Student: The target is a bacterial glutathione peroxidase: MQTVYDATVQNAEGETVSLRDYAGRILVIVNTASKCGLVKQLGELQALYDQYEKRGVTVLGFPCDQFNQQEFASQEETMQFCQLNYGVTFPMFQKIDVNGPNEHPLYTFLKRERSGLLSSKIKWNYTKFLIDRQGRVVQRFSPVDSVQSVEKTLSLYL

The starting design is a 63-residue minibinder: RPLTPVEKLDAIDQAIDMAFDGMEAGTPLARTRRQIKAFLEALGLDEDIEAMLKLVDSIYANQ

Predicted complex (target, then binder):
Amino acid sequence: MQTVYDATVQNAEGETVSLRDYAGRILVIVNTASKCGLVKQLGELQALYDQYEKRGVTVLGFPCDQFNQQEFASQEETMQFCQLNYGVTFPMFQKIDVNGPNEHPLYTFLKRERSGLLSSKIKWNYTKFLIDRQGRVVQRFSPVDSVQSVEKTLSLYL
Amino acid sequence: RPLTPVEKLDAIDQAIDMAFDGMEAGTPLARTRRQIKAFLEALGLDEDIEAMLKLVDSIYANQ
Repeated sequence: MQTVYDATVQNAEGETVSLRDYAGRILVIVNTASKCGLVKQLGELQALYDQYEKRGVTVLGFPCDQFNQQEFASQEETMQFCQLNYGVTFPMFQKIDVNGPNEHPLYTFLKRERSGLLSSKIKWNYTKFLIDRQGRVVQRFSPVDSVQSVEKTLSLYL
Repeated sequence: RPLTPVEKLDAIDQAIDMAFDGMEAGTPLARTRRQIKAFLEALGLDEDIEAMLKLVDSIYANQ
């Protein structure tokens, strides 16, 4: 895998989607959880999407329950929660693993491209990856890095 | 001198590891919070302490 465009994912309806469909856009890829204390970042990511979508920015949300089981078991319940409580309209995908033997190949790639010095593991919900218009990973943001800090960095690529 | 983005990512990842290590070892939440706060202070990451401690609380809440 040379860029994120070599990855395929499953949308909320279970259909296979190639990330090549987002070629030329700036992407913010995030592992999400509905029951997490950081869930307000969903609303902040939606605001970022509302502000920049017409300038070629898309947010891709990947529900994940690997951090204290803070996501609904049902895909439908997750989608309804995000829409009703946070007005999410950016693409949300099927729940995936981001670590371990069943981790999604997209996250294997993201972690290889940007990691800490001692470990590449995703450490918590709301870890964010910024992707340039050529599908290359340009920065990884920790769970405690604000969506505002993501916005500041992505503005350099507009 | 300020930390680079990679150095900050690594420091935050290490603080998260400290939280899990403390929880798994049975360290009281209050002690783990103080240890992580001191760690971030030593690195000049004072602005991240509040957010990090909320994350520590969330890690402990399921155990």

How does it sit on the target?

Tutor: Every structure and binding outcome here is computed, not measured. On binder helix 1, Leu9, Ile12, Ile16 and Phe20 lie across the target's Arg140, Ser142, Pro143, Val144 and Trp124, while Lys8 and Asp17 form salt bridges with target Asp145 and Lys123. On helix 3, Ala51 and Met52 meet target Val144, and Leu55 and Ile59 meet target Trp124.

Student: In the first trial, does p.Phe20Tyr + p.Ala51Ser + p.Ile59Trp reduce the binder's hold?

Tutor: Yes, the predicted hold is greatly reduced. Binder Phe20 and Ile59 originally rest on target Trp124, and Ala51 on target Val144, but the variant cannot be placed reliably. Added polarity or bulk may disrupt this packing, though no single mutation can be blamed.

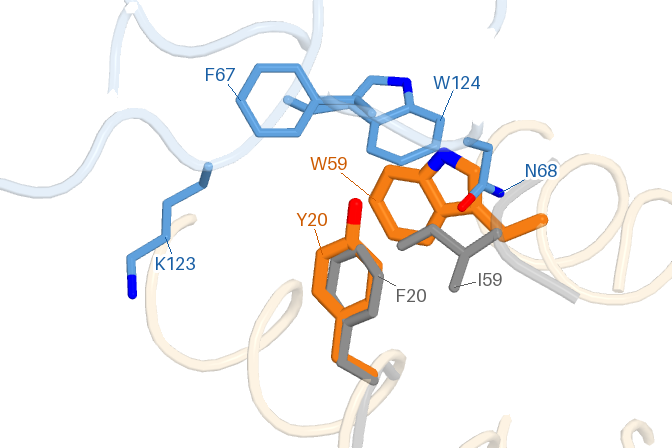
Mutations p.Phe20Tyr + p.Ile59Trp are overlaid on the earlier pose, with old side chains gray, new ones orange and target residues, including Asn68 and Trp124, blue. The close-ups each come from a single predicted structure, whose polar contacts are dashed; the text counts only contacts that most of the models share.

Student: Would p.Asp13Leu be a gain or a loss for binding?

Tutor: A large predicted loss. Asp13, on binder helix 1, lies against target Lys123, and with leucine no dependable pose emerges. A carboxylate probably suits that positive neighbour better than a hydrocarbon does.

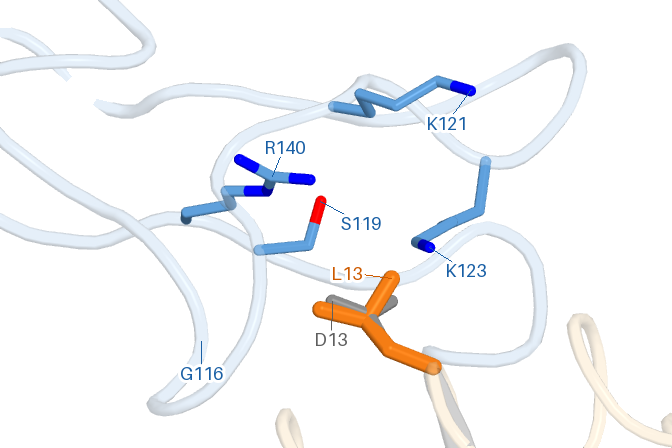
Mutation p.Asp13Leu is overlaid on the earlier pose near target Lys123 and Arg140.

Student: Does p.Ser58Asp make a stronger or weaker binder?

Tutor: Much stronger, by prediction, and it becomes the baseline, the design that mutations now build on. Ser58, on binder helix 3, makes a backbone hydrogen bond with target Asn68. Aspartate hydrogen-bonds to the target's Gly37 backbone and Gln70, and leans on its Trp124. The carboxylate seems to reach donors that the shorter serine cannot.

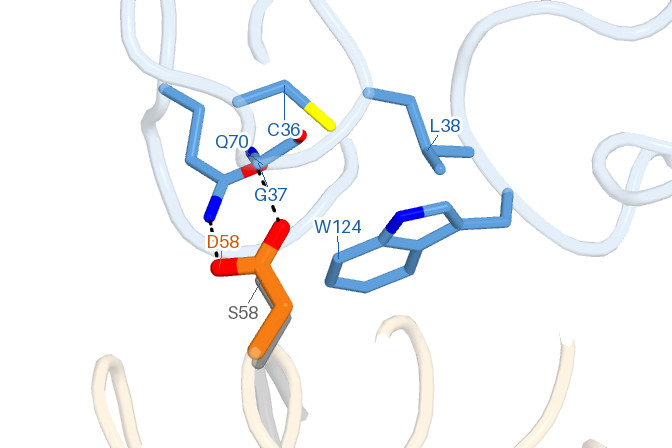
Mutation p.Ser58Asp appears with target Gly37, Gln70 and Trp124.

Student: Suppose I say p.Leu9Asp impairs recognition. True?

Tutor: True, modelled recognition is badly impaired. Binder Leu9 fits against target Ser115, Arg140 and Ser142. Aspartate gives up that packing and brings a negative charge near target Asp145, which probably repels it. Binder Ile16 also loses target Pro143.

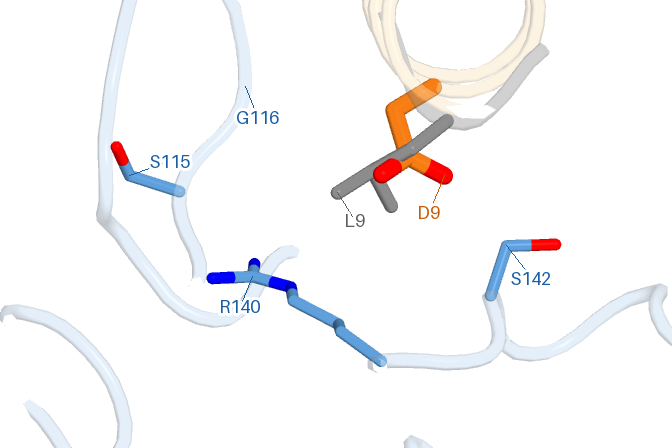
Mutation p.Leu9Asp appears with target Ser115, Arg140 and Ser142.

Student: After p.Asp17Glu + p.Asp48Ala + p.Ile59Ala, does it bind more or less avidly?

Tutor: Far less avidly, the prediction suggests. Binder Glu17 keeps the salt bridge to target Lys123, and Ala48 removes a like charge near target Asp145. However, Ala59 only grazes target Trp124, and binder Leu55 leaves target Pro143. Lost packing is plausible as the cause, but the mutations are not separated.

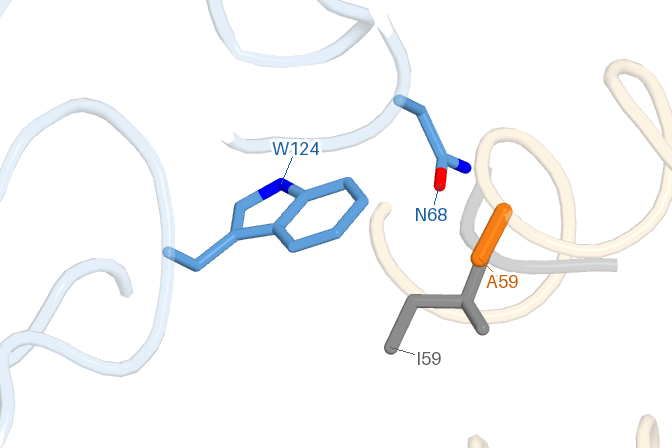
Mutation p.Ile59Ala appears with target Asn68 and Trp124.

Student: Does p.Lys8His + p.Leu55Ala + p.Gln63Leu loosen the hold?

Tutor: Yes, the computed hold is much looser. Binder position 8 trades its salt bridge with target Asp145 for a hydrogen bond. Leu55 covers target Trp124, Pro143 and Val144, whereas alanine scarcely reaches the tryptophan. The binder's terminal residue loses a faint touch on target Asn68. The first two changes look costlier, though that is inference.

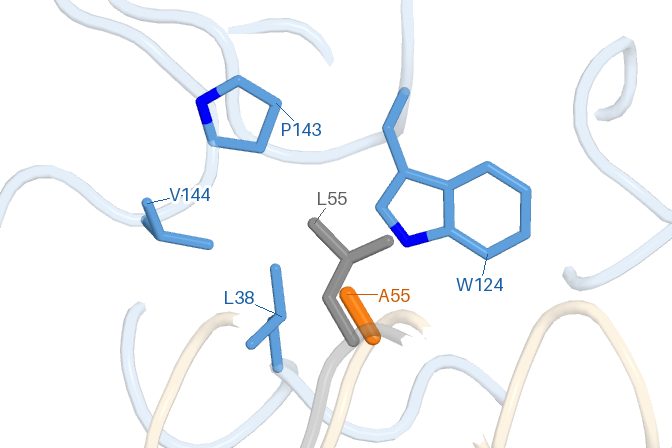
Mutation p.Leu55Ala appears with target Trp124, Pro143 and Val144.

Student: Is p.Lys54Ile a gain or a loss?

Tutor: A large predicted gain, so it joins Asp58 in the baseline. Lys54, on binder helix 3, has no lasting partner, while isoleucine settles against target Gly37 and Leu38, probably burying a nonpolar patch of that loop. Binder Asp48 also gains packing on target Val144, and Asp58 a backbone hydrogen bond with target Asn68.

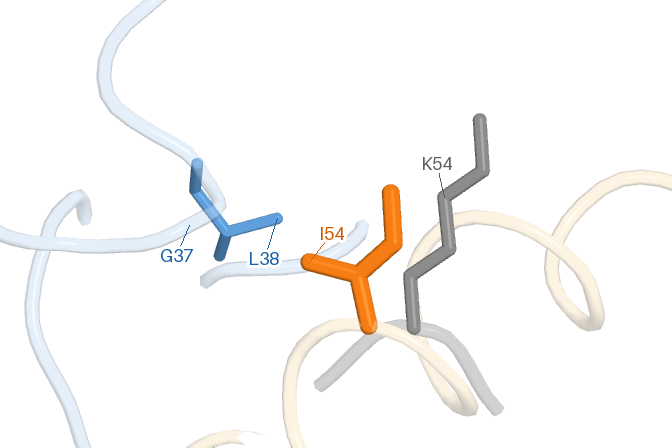
Mutation p.Lys54Ile appears with target Gly37 and Leu38.

Student: With p.Ile59Trp alone, would you call the binder stronger or weaker?

Tutor: Weaker, as modelled. Either side chain contacts target Trp124, and binder Asp10 gains contacts with target Leu118. But the binder's Leu9, Leu55 and Asp58 lose the target's Gly116, Pro143 and Asn68, respectively. The ring may shift how the helices sit.

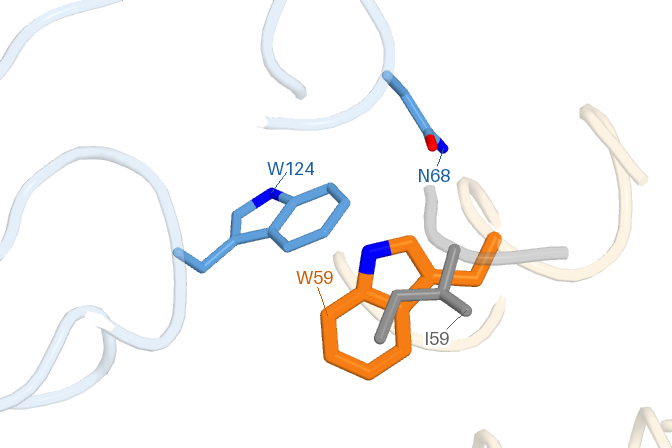
Mutation p.Ile59Trp appears with target Asn68 and Trp124.

Student: Is it true that p.Met52Trp would impair recognition?

Tutor: True, predicted recognition suffers greatly. Tryptophan still touches target Val144, as methionine does, and a few contacts appear elsewhere. Yet binder Pro5, Leu9 and Asp48 lose target Gln139, Ser142 and Val144, respectively, suggesting that the bulk displaces other parts of the interface.

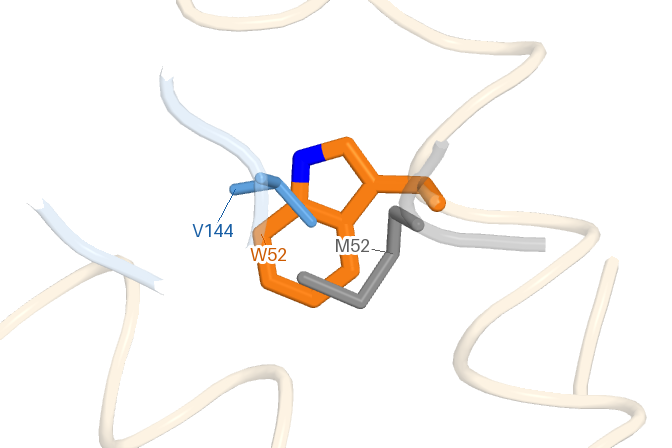
Mutation p.Met52Trp appears with target Val144.

Student: After p.Ile59Phe, is binding more or less avid?

Tutor: Much less avid, by prediction. Phenylalanine keeps the contact with target Trp124, but binder Asp58 loses both that residue and target Asn68, and binder Leu55 loses target Pro143. Both aromatics seem to unsettle their neighbours here. Size alone cannot explain it, since the larger tryptophan costs less.

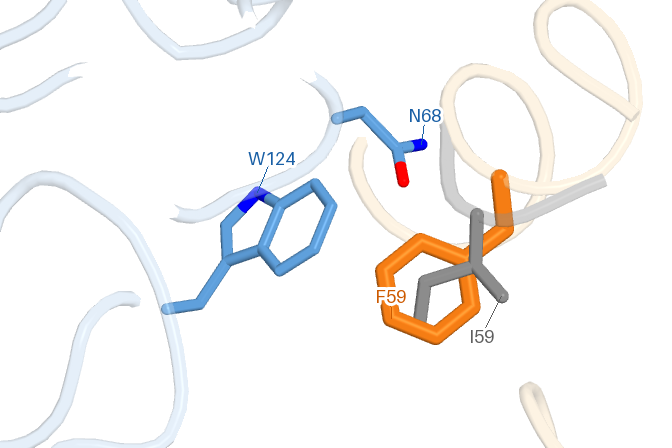
Mutation p.Ile59Phe appears with target Asn68 and Trp124.

Student: Does p.Asp48Gln reduce the hold?

Tutor: No, the predicted hold is about the same, and the baseline stays. On binder helix 3, glutamine keeps the packing on target Val144 and replaces a like-charge approach to target Asp145 with a hydrogen bond. Binder Leu9 loses target Ser142, which may offset any benefit.

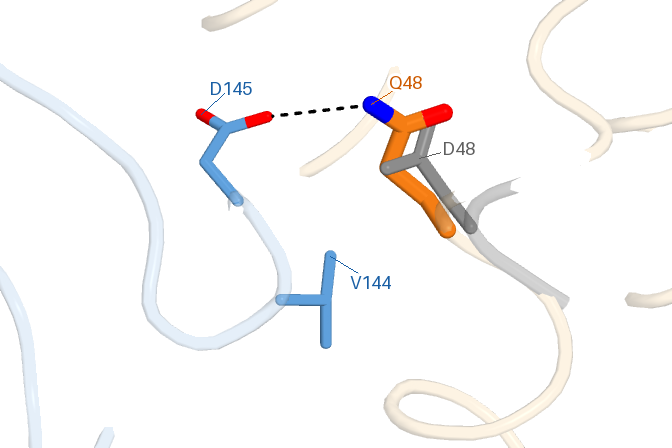
Mutation p.Asp48Gln appears with target Val144 and Asp145.

Student: Would p.Asp10Leu + p.Leu55Phe + p.Asp58Asn be a gain or a loss?

Tutor: A heavy computed loss, with no trustworthy pose. In the baseline, binder Asp10 hydrogen-bonds to the backbone of target Leu117, Leu55 rests on target Trp124 and Pro143, and Asp58 bonds to target Gly37 and Gln70. Removing two carboxylates and adding a ring could disturb any of these sites.

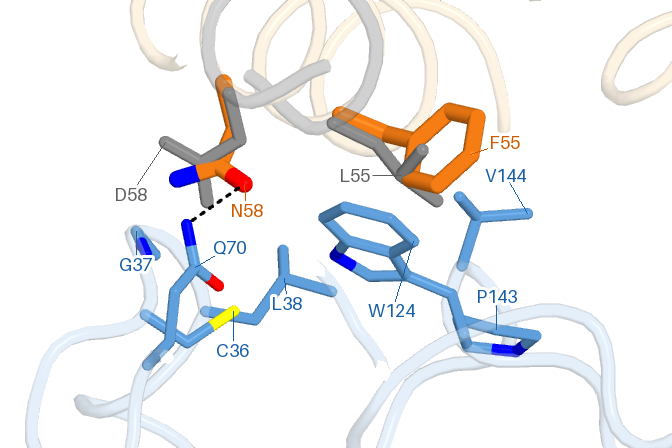
Mutations p.Leu55Phe + p.Asp58Asn appear with target Gly37, Gln70, Trp124 and Pro143.

Student: Does p.Ile12Val give a stronger or weaker binder?

Tutor: Neither; predicted binding is comparable, so it is not carried forward. Valine, on binder helix 1, touches target Ser142 and Val144 just as isoleucine does, and binder Asp10 picks up target Leu118. The extra carbon seems dispensable.

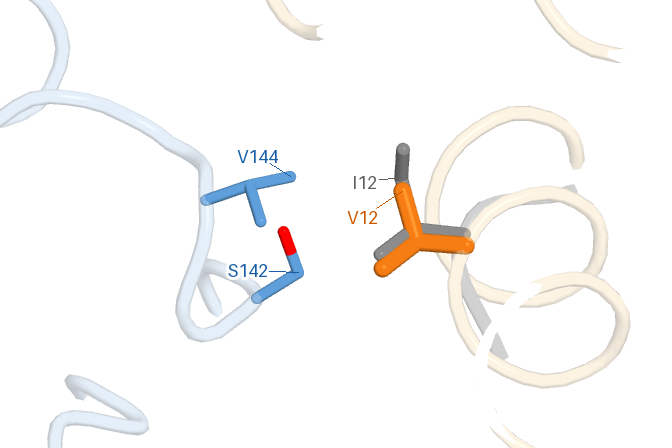
Mutation p.Ile12Val appears with target Ser142 and Val144.

Student: Suppose I say p.Ile12Leu + p.Asp48Gln + p.Ile59Val impairs recognition. True?

Tutor: Not true; predicted recognition improves, and all three enter the baseline. Binder Leu12 retains target Ser142 and Val144, Gln48 hydrogen-bonds to target Asp145, and Val59 stays on target Trp124. Binder Asp13 gains a salt bridge to target Arg140, although Leu55 loses target Pro143. Gln48 alone makes little difference, so the benefit presumably involves the other mutations or the combination.

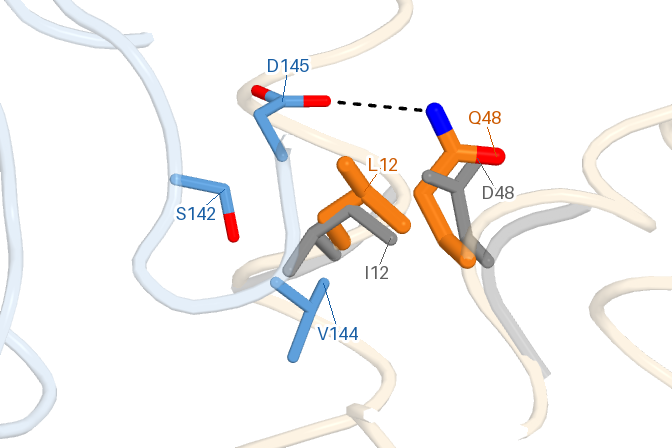
Mutations p.Ile12Leu + p.Asp48Gln appear with target Ser142, Val144 and Asp145.

Student: After p.Leu12Asn + p.Gln48Met + p.Asp58Ile, does it bind more or less avidly?

Tutor: Far less avidly in the prediction, which finds no convincing placement. Binder position 12 turns polar where it meets target Val144, while positions 48 and 58 lose the groups that bond to target Asp145, Gly37 and Gln70. Each mismatch could contribute.

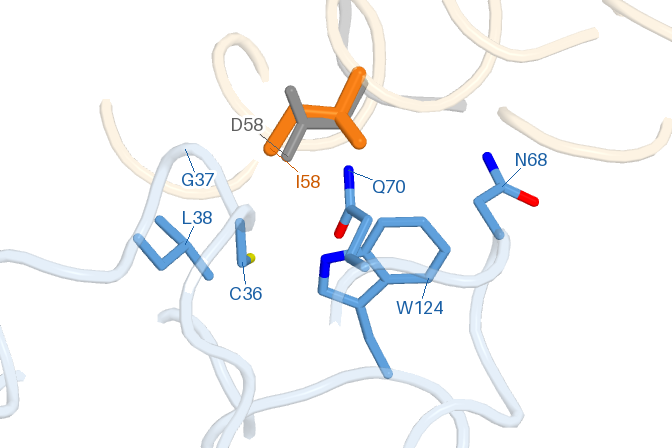
Mutation p.Asp58Ile is overlaid on the earlier pose near target Gly37, Gln70 and Trp124.

Student: Does p.Asp58His weaken the hold?

Tutor: Yes, the modelled hold drops sharply. Histidine touches target Gly37 but lacks aspartate's hydrogen bonds and its contact with target Trp124. Binder Ile54 also loses target Leu38. The site appears to prefer a compact carboxylate to either this ring or serine.

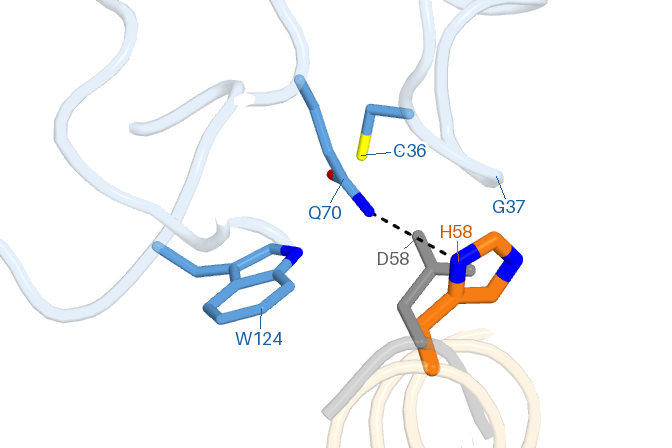
Mutation p.Asp58His appears with target Gly37, Gln70 and Trp124.

Student: Is p.Leu55Arg a gain or a loss?

Tutor: A large predicted loss. Binder Leu55 lies against target Trp124, and the arginine variant has no reliable pose. A long, charged side chain probably fits poorly in this largely nonpolar spot.

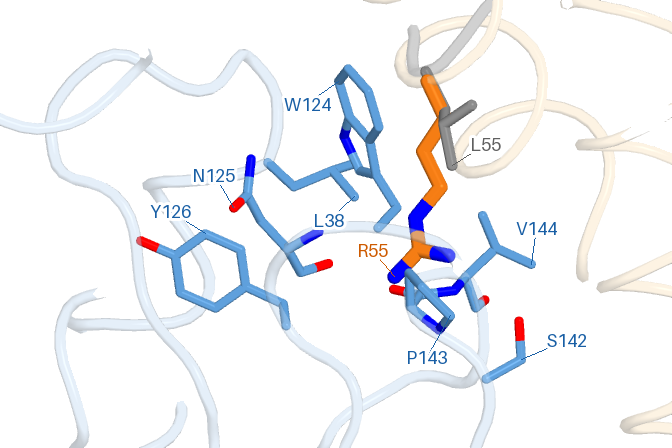
Mutation p.Leu55Arg is overlaid on the earlier pose near target Leu38, Trp124, Pro143 and Val144.

Student: Which design comes out best overall?

Tutor: The one carrying p.Ile12Leu + p.Asp48Gln + p.Lys54Ile + p.Ser58Asp + p.Ile59Val. It is predicted to bind far better than the start, with a confidently modelled interface.

Its sequence is: RPLTPVEKLDALDQAIDMAFDGMEAGTPLARTRRQIKAFLEALGLDEQIEAMLILVDDVYANQ

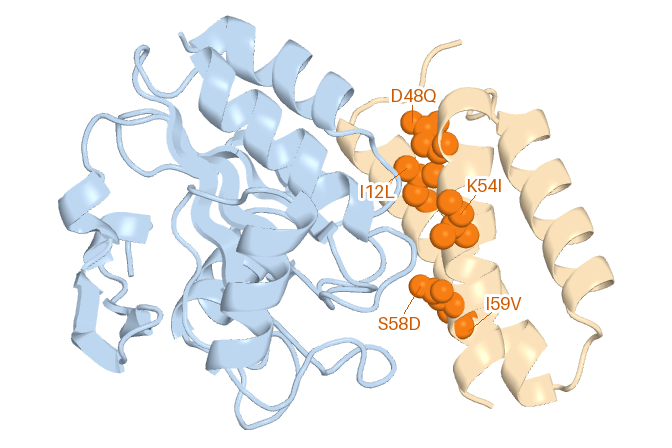
The whole final complex shows the target in pale blue and the binder in pale orange, with side chains that differ from the start as orange spheres.

Student: So what does this target want from a binder?

Tutor: On binder helix 3, the predictions most clearly favor aspartate at 58, bonding to target Gly37 and Gln70, and isoleucine at 54, against target Gly37 and Leu38. They favor aliphatic side chains around target Trp124, with leucine at 55 and isoleucine or valine at 59. On helix 1, they favor leucine at 9 and aspartate at 13, the latter near target Lys123 and Arg140. Position 12 accepts isoleucine, valine or leucine, and 48 accepts glutamine. Binder Lys8, Asp10, Asp17 and Phe20 keep their contacts, though none is tested alone.

The predictions argue against aromatics at 59, tryptophan at 52, histidine at 58, leucine at 13, and putting aspartate at 9 or arginine at 55 where leucine does the packing.